Mutations in an antibody Fv modelled against a Cupriavidus response regulator

Target, the Cupriavidus response regulator (possibly a single domain of it): MAVTTPSIRILVVDDHIESGEALTLYLRTQGVDAQSVDSGDAAIGLIDDWLPDVVILDINMPDRDGFSTAAELRRSKRGSDFVIVALTALDEALVRRHAKEFDGYCRKGTRPSSLLTLLASFVVG

Starting Fv, with VH and VL each numbered sequentially: VH: EVQLQQSGPELVKPGASVKISCKASGYFIIIFRSNWVKQSHGKSLEWIGDISTNRGDTSYNQKFKARATLTVDKSSSTAYMELRSLTSEDSAVYYCVKFRPSSRDRPPFHVWGTGTTVTVSS VL: DIVMTQSPASLAVSLGQRATISCRASKSLLYKGRNYLHWYQQKPGQPPKLLIYLASNLQSGVPVRFSGSGSGTDFTLNIHPVEEEDVATYYCQHIYDRPTTFGSGTKLEIK

Modelled complex:
């Protein structure tokens, strides 16, 4: 996957702060304009000010889970203008059956390079 | 460099249909929604609708909803607009447009296709 | 639908002078501190080219003699000084909601 200028903007949403920050730092080494937030509510509050191209969203979060977060993100003013990738231990088929809001799926615990491969699937050239 | 190449000009009869293609090339272009815009000679631009390449969800201008169908082929990065029941008022240039919305600290990304001229003639 | 009213329909300006183009929306385009309005330039045989985004921000590669101002319902595109290459039709567009709509255009000519 090639991540070049103009830089793609990615929001990482993960209640495990250290994991979200580690992924964000990895993405930045790949030239991505990335930041992380630790809750669905924080993501919803940020989206209008810092509009990402991709939201990487952990499904299992304590207060507002990823399904609820994705639904609310899609209802925002620009909610149809970004890709949402589910980051989860759940099966992709199960995630897609529960929510149509997601554009992609990445299994939790895989290498960060697998996520870059998924992101590349949104580029054709 | 991101490019949108549209299919060539169409000459069709009233009552017929036309299907216009828009092939995208370039980095991350597929993540942006494909928009379609009509421009009649001597008239302003009209938004027809848009479609997500990834989910296939659509939004339509109600003016066109009954006669327009937007589709995508994700594997070829090609968006399509079909317009049915054509009249002379449909003679226009049709553009596909991809853009990334802007934010406070980032300009939008706008790419317009080459345009497809449709002429409806009896 | 939000109606975009653009004036004048045509404008003739001497080289080096100021061109002023107005755009009025039937509904406020202001949302969370941003005005969801774009300005475009279109030369014959070409697709529109983005000049100004979110009412006042200059798109990359666009000369600084183009500027946008206004808020809410009333917006202005200024070109100063006008140069020969600026002969074109200019459009405003709201991107506040769907359907997005455009002004009817202003044709700029050199007199």

All structures, and all judgments of whether binding rose, fell or held steady, were computed rather than measured.

Trial 1. VH S102G removed a CDR-H3 serine that only grazed target L51. Engineered into the starting design, the mutation was predicted to tighten binding, and the variant became the template, the best design so far and the basis for further mutation. The glycine made no persistent contact, but neighbouring VH P101 gained packing against target R78. The benefit was probably indirect, with a more flexible backbone letting the proline settle against the target.

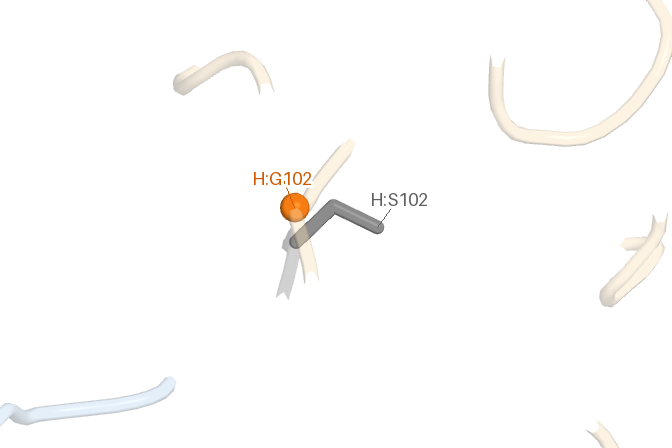
VH S102G, with the old side chain in gray and the new residue in orange; target residues, blue in close-ups, are too distant to appear here. The close-ups each come from a single predicted structure, whose polar contacts are dashed; the text goes by what most predictions agree on, which may be fewer bonds.

Trial 2. VH I30Y replaced a CDR-H1 isoleucine that packed against target F122, in the C-terminal helix, and shared a backbone hydrogen bond with it. Introduced into the template, it was a large setback for predicted binding. The variant could not be placed reliably on the target. The long, rigid, polar-tipped tyrosine may have fitted poorly where an aliphatic side chain had let the backbones approach.

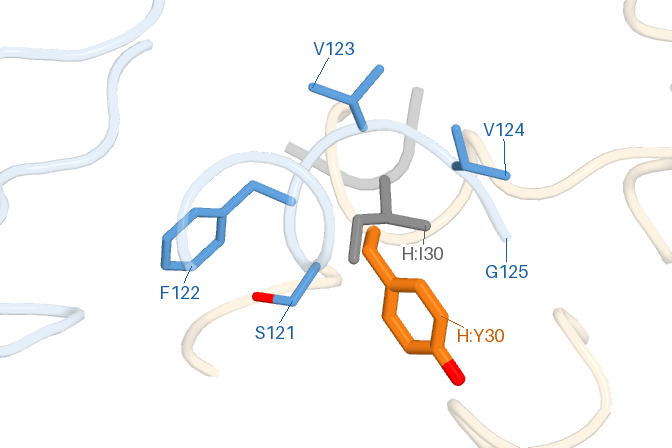
VH I30Y, overlaid on the template's pose, with target residues S121 to G125.

Trial 3. VH F32R put a positive charge in place of a CDR-H1 ring that lay against target D53. In the model, it rendered the binder far less sticky, and the template was retained. No dependable binding mode emerged, although arginine can in principle pair with aspartate. The ring may have supported the loop's shape, and target D53 already had partners in VH R100 and R106.

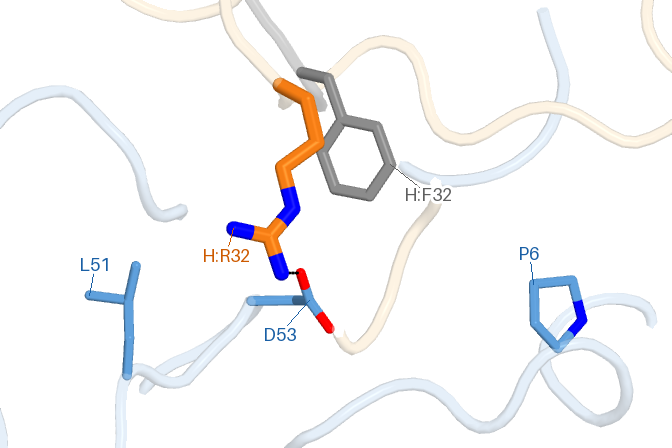
VH F32R with target P6, L51 and D53.

Trial 4. VH I29V/N54R was combined with VL Y31R. VH I29 had packed against target I8, VH N54 in CDR-H2 against target F122, and VL Y31 in CDR-L1 against target K77. The set appeared strongly unfavorable to predicted binding and was dropped. The complex was too uncertain to yield contacts. Arginines beside a hydrophobic ring and a lysine were plausible liabilities, but no mutation could be singled out.

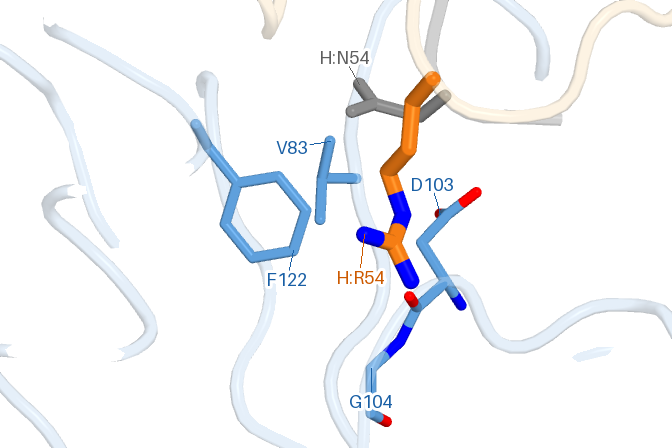
VH N54R, overlaid on the template's pose, with target V83, D103, G104 and F122.

Trial 5. VH F28N exchanged a CDR-H1 phenylalanine, in only marginal contact with target V123 and V124, for a small polar residue. Engineered into the template, it was predicted to loosen binding greatly. The variant had no well-defined position on the target. The faint original contacts did not explain so large a loss; an effect on loop conformation was one possibility.

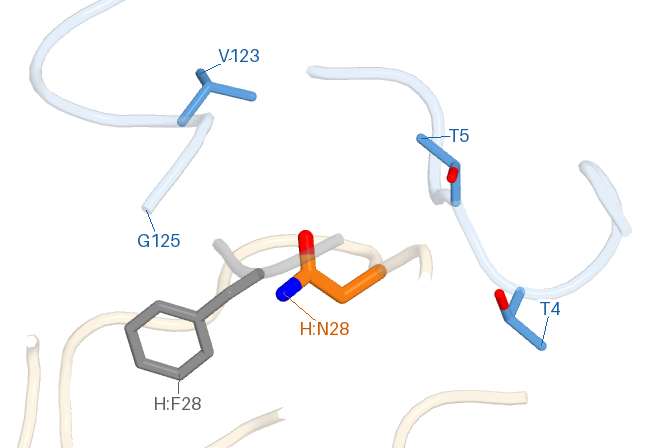
VH F28N, overlaid on the template's pose, with target T4, T5, V123 and G125.

Trial 6. VH R100L/F109Y was combined with VL Y31M. In CDR-H3, VH R100 had formed a salt bridge with target D53 and VH F109 had packed against target P6, while VL Y31 had rested on target K77. Together the mutations were a major setback for modelled binding, and none was kept. No trustworthy complex was obtained. Leucine could not reproduce the salt bridge, a likely cost, though one inseparable from the other changes.

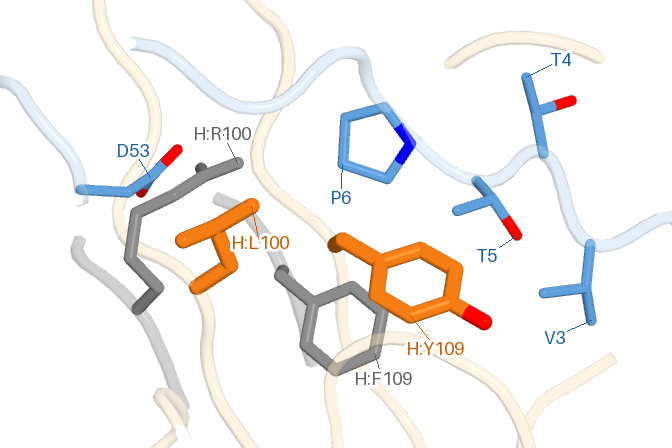
VH F109Y and R100L with target residues V3 to P6 and D53.

Trial 7. VH Y27D/R33N/R100Y altered the CDR-H1 residues that packed against target T5 and S80, respectively, along with the arginine paired with target D53. These mutations rendered the modelled binder much less sticky and were discarded. Its placement was again unresolved. Trading an aromatic ring for an acid while removing arginines may have cost both packing and attraction to the target's aspartates.

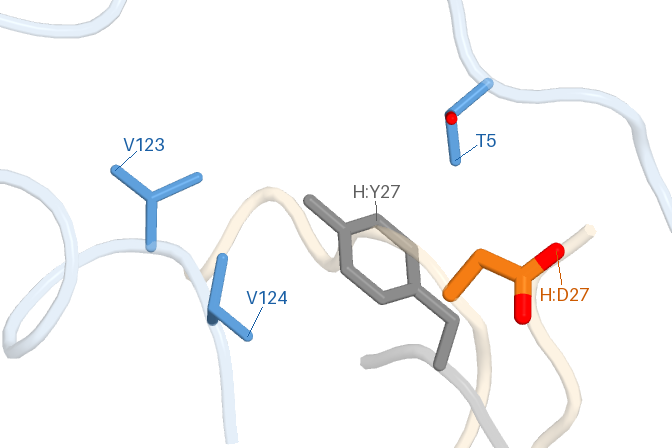
VH Y27D with target T5, V123 and V124.

Trial 8. VH R33T, made alone, shortened the side chain that packed against target S80. It seemed unfavorable to predicted binding, so the template stood. The threonine only brushed target S80 and D81, and adjacent VH F32 lost its packing against target D53. Threonine probably lacked the reach to engage this target loop as arginine had.

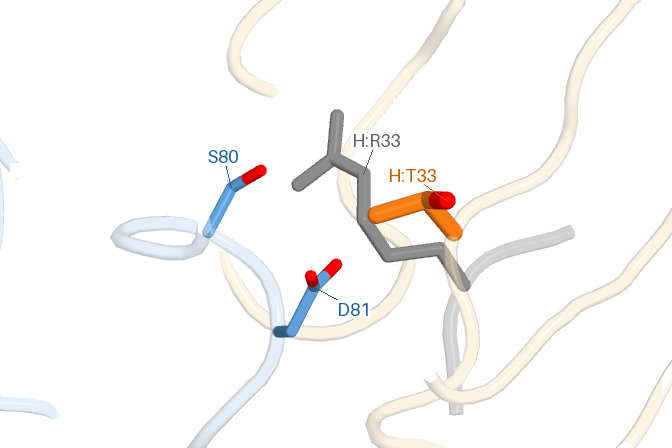
VH R33T with target S80 and D81.

Trial 9. VH I31L/D105A was combined with VL K32S. VH I31 in CDR-H1 had packed against target D53, V83 and F122, with a backbone hydrogen bond to F122. VH D105 in CDR-H3 had formed a salt bridge with target R9, and VL K32 in CDR-L1 had packed against and ion-paired with target D48. Engineered into the template, the set was predicted to loosen binding sharply. The leucine kept only the packing on target V83 and F122, and neither the alanine nor the serine held a contact. VH F32 also left target D53, while VH F28 gained packing on target I8. The combined loss of polar contacts may have outweighed that gain, but individual contributions were unknown.

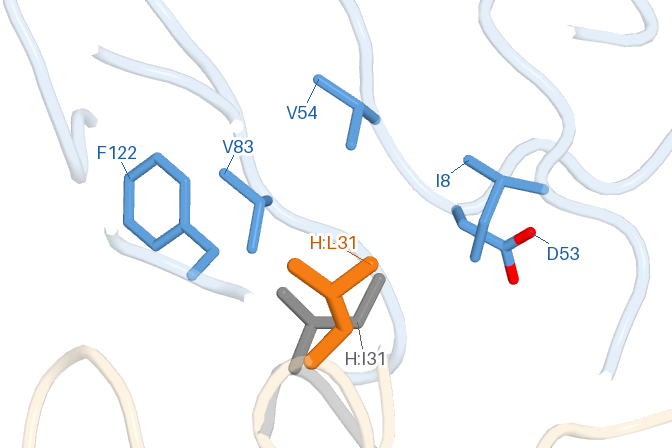
VH I31L with target I8, D53, V54, V83 and F122.

Trial 10. VH I31L/F32H was combined with VL I95S. VH I31 had contacted target D53, V83 and F122, VH F32 had lain against target D53, and the backbone of VL I95 in CDR-L3 had hydrogen-bonded to target R78. Introduced together, they were a severe setback for predicted binding and were not adopted. The model gave no credible arrangement of the complex. Serine could in principle keep a backbone bond, so altered loop shapes were a possible cause, though untested.

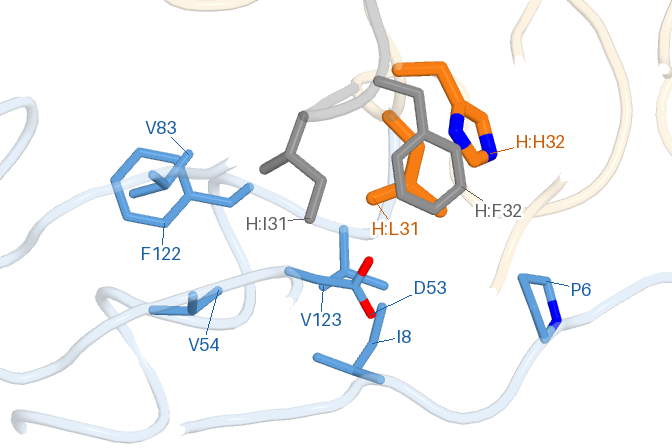
VH I31L and F32H, overlaid on the template's pose, with target residues including P6, D53, V83 and F122.

Trial 11. VH F28Y/R55N/D105M changed the ring that skimmed target V123 and V124, the CDR-H2 arginine that ion-paired with target D103 despite lying near target R74, and the aspartate paired with target R9. The mutations left the binder far less sticky in the prediction, and the template was unchanged. New contacts nevertheless formed. The tyrosine packed against target P6, I8 and V123 and hydrogen-bonded to the backbones of P6 and V123, while the methionine packed against target D49 and W50. VH S103 engaged target D49, and VL R34 replaced VL K32 in packing on target D48. However, the asparagine hardly reached target D103, and the salt bridges at VH 55 and 105 were gone. The added contacts apparently did not compensate.

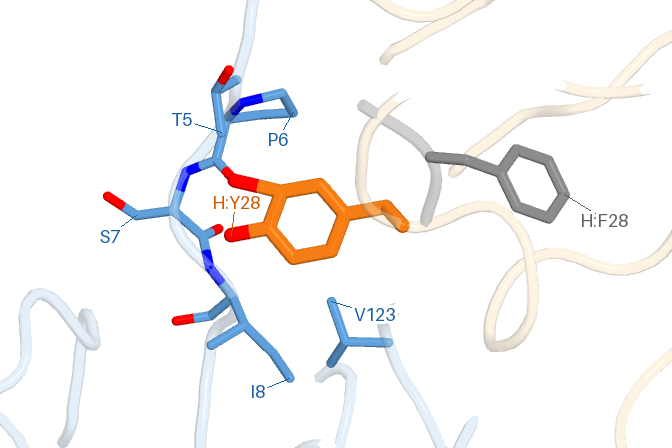
VH F28Y, with the template overlaid on the variant's pose, beside target residues T5 to I8 and V123.

Trial 12. VH R106H replaced a CDR-H3 arginine that formed a salt bridge with target D53, hydrogen-bonded to the backbone of target L51 and packed against the like-charged target R9. The mutation appeared unfavorable to computed binding and was set aside. The histidine still packed on target R9 and hydrogen-bonded to target D33, but lost the links to D53 and L51. VH D105 lost its salt bridge, VH R100 moved close to target R9, and VH F109 gained packing on target V3. Arginine's reach and charge were probably worth the nearby repulsion, and a shorter, largely neutral histidine could not supply them.

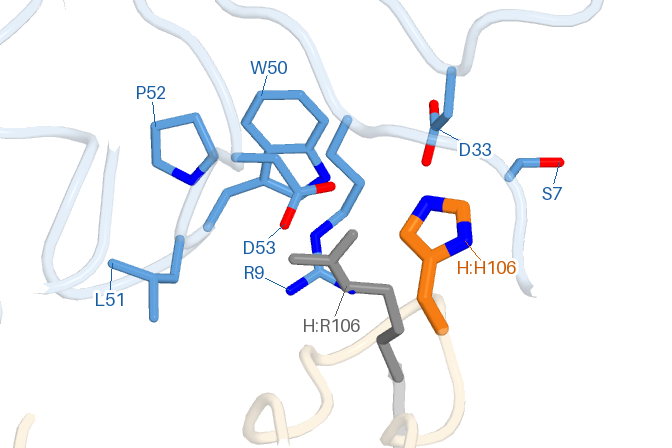
VH R106H with target residues including R9, D33, L51 and D53.

Trial 13. VH F28G/I30L/S103G removed the ring that skimmed target V123 and V124, changed the branching of the residue against target F122, and removed a CDR-H3 serine that grazed target R9. Engineered into the template, the set was predicted to tighten binding, and the variant became the new template. The leucine packed along target F122, V123, V124 and G125, and its backbone hydrogen bond was now to V123. The glycines made only light contact. VH Y27 gained packing on target I8, and VH N54 gained packing on target V83 and a hydrogen bond to the backbone of F122. A more pliable CDR-H1 may have fitted the target's C-terminus better, although no mutation could be credited alone. VH F32 lost target D53 and VH D105 lost target R9, so those contacts were dispensable here and may not have explained the earlier setbacks.

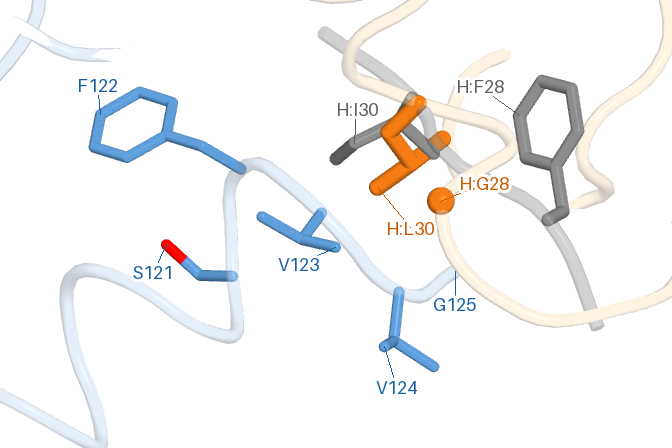
VH I30L and F28G with target residues S121 to G125.

Trial 14. VH R33L was combined with VL Y31R/I95K. In the new template, VH R33 hydrogen-bonded to the backbone of target S80. VL Y31 packed against target D48 and K77 and hydrogen-bonded to D48, and the VL I95 backbone bonded to target R78. Introduced into this binder, the set was a large setback for predicted binding and was not kept. No reliable complex was found. Leucine had no side-chain hydrogen-bond donor, and the new positive charges near target K77 and R78 may have been repelled; these effects were not separated.

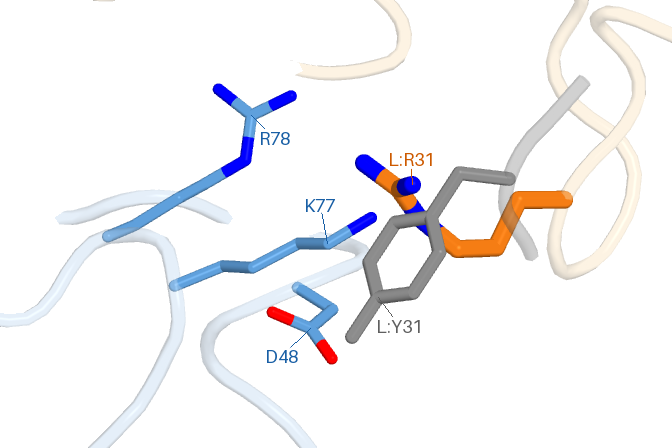
VL Y31R with target D48, K77 and R78.

Trial 15. VH P101R replaced the CDR-H3 proline that packed against target L51, R78 and D81. In the model it rendered the binder much less sticky, and the proline was retained. The arginine hydrogen-bonded to the backbone of target K77 but kept none of that packing. Farther away, VH Y27 lost its packing on target T5, I8 and V124. The compact, rigid proline probably helped seat the whole Fv, which a long cation near target K77 and R78 could not do.

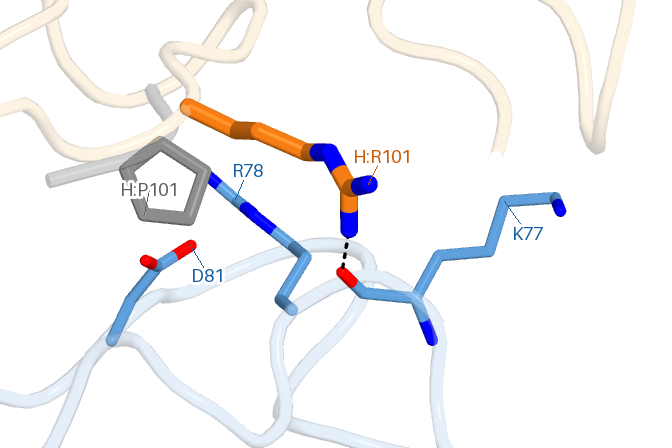
VH P101R, with the template overlaid on the variant's pose, beside target K77, R78 and D81.

Trial 16. VH G28H added a side chain where glycine lightly touched target V123. It seemed strongly unfavorable to predicted binding, and the glycine stayed. The histidine merely brushed target V123 and V124. VH I29 and L30 lost their backbone hydrogen bonds to target V123, and VH Y27 lost its packing on target I8, although VH R33 gained packing on target S80. Glycine's small size or flexibility probably let its neighbours align with the target backbone.

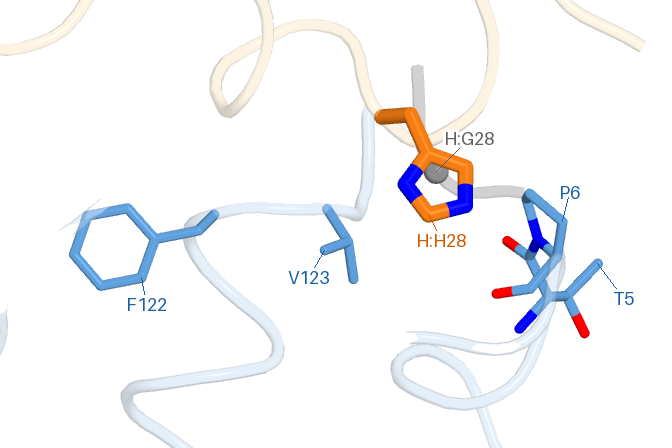
VH G28H with target T5, P6, F122 and V123.

The best design overall came from trial 13. It carried VH F28G/I30L/S102G/S103G with VL unchanged, had a confidently modelled interface, and was predicted to bind far better than the starting Fv.

Final sequence: VH: EVQLQQSGPELVKPGASVKISCKASGYGILIFRSNWVKQSHGKSLEWIGDISTNRGDTSYNQKFKARATLTVDKSSSTAYMELRSLTSEDSAVYYCVKFRPGGRDRPPFHVWGTGTTVTVSS VL: DIVMTQSPASLAVSLGQRATISCRASKSLLYKGRNYLHWYQQKPGQPPKLLIYLASNLQSGVPVRFSGSGSGTDFTLNIHPVEEEDVATYYCQHIYDRPTTFGSGTKLEIK

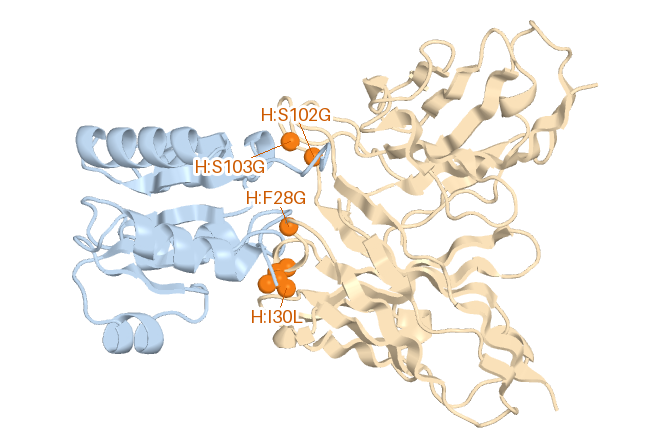
The final complex, with the target in pale blue, the binder in pale orange and the side chains that differ from the start as orange spheres.

Against the target's largely hydrophobic termini, the predictions favored an aromatic VH Y27 on target T5, I8, V123 and V124, and an aliphatic VH L30 along target F122 to G125. The backbones of VH I29 and L30 paired with target V123, apparently helped by glycine at VH 28. VH F32 and F109 covered target P6, and VH N54 met target V83 and F122. In CDR-H3, the preference was for proline at VH 101, against target L51, R78 and D81, followed by glycines.

Opposite the target's aspartates, the favored design carried arginines: VH R100 and R106 for D53, VH R104 and VL R34 for D49, VL R98 for D81, and VH R55 for D103. VH R33 reached the backbone of target S80, while VL Y31 and the backbones of VL I95 and Y96 held target K77 and R78. Of these residues, only VH R33 and R106 were mutated alone, so support for the rest was weaker.

The predictions argued against shortening VH R33 or R106, placing tyrosine at VH 30, placing asparagine or histidine at VH 28, and substituting arginine for VH F32 or P101. Positive charge was favored where it reached an aspartate without displacing a packing residue, and was best avoided in place of the residues resting on target K77 and R78.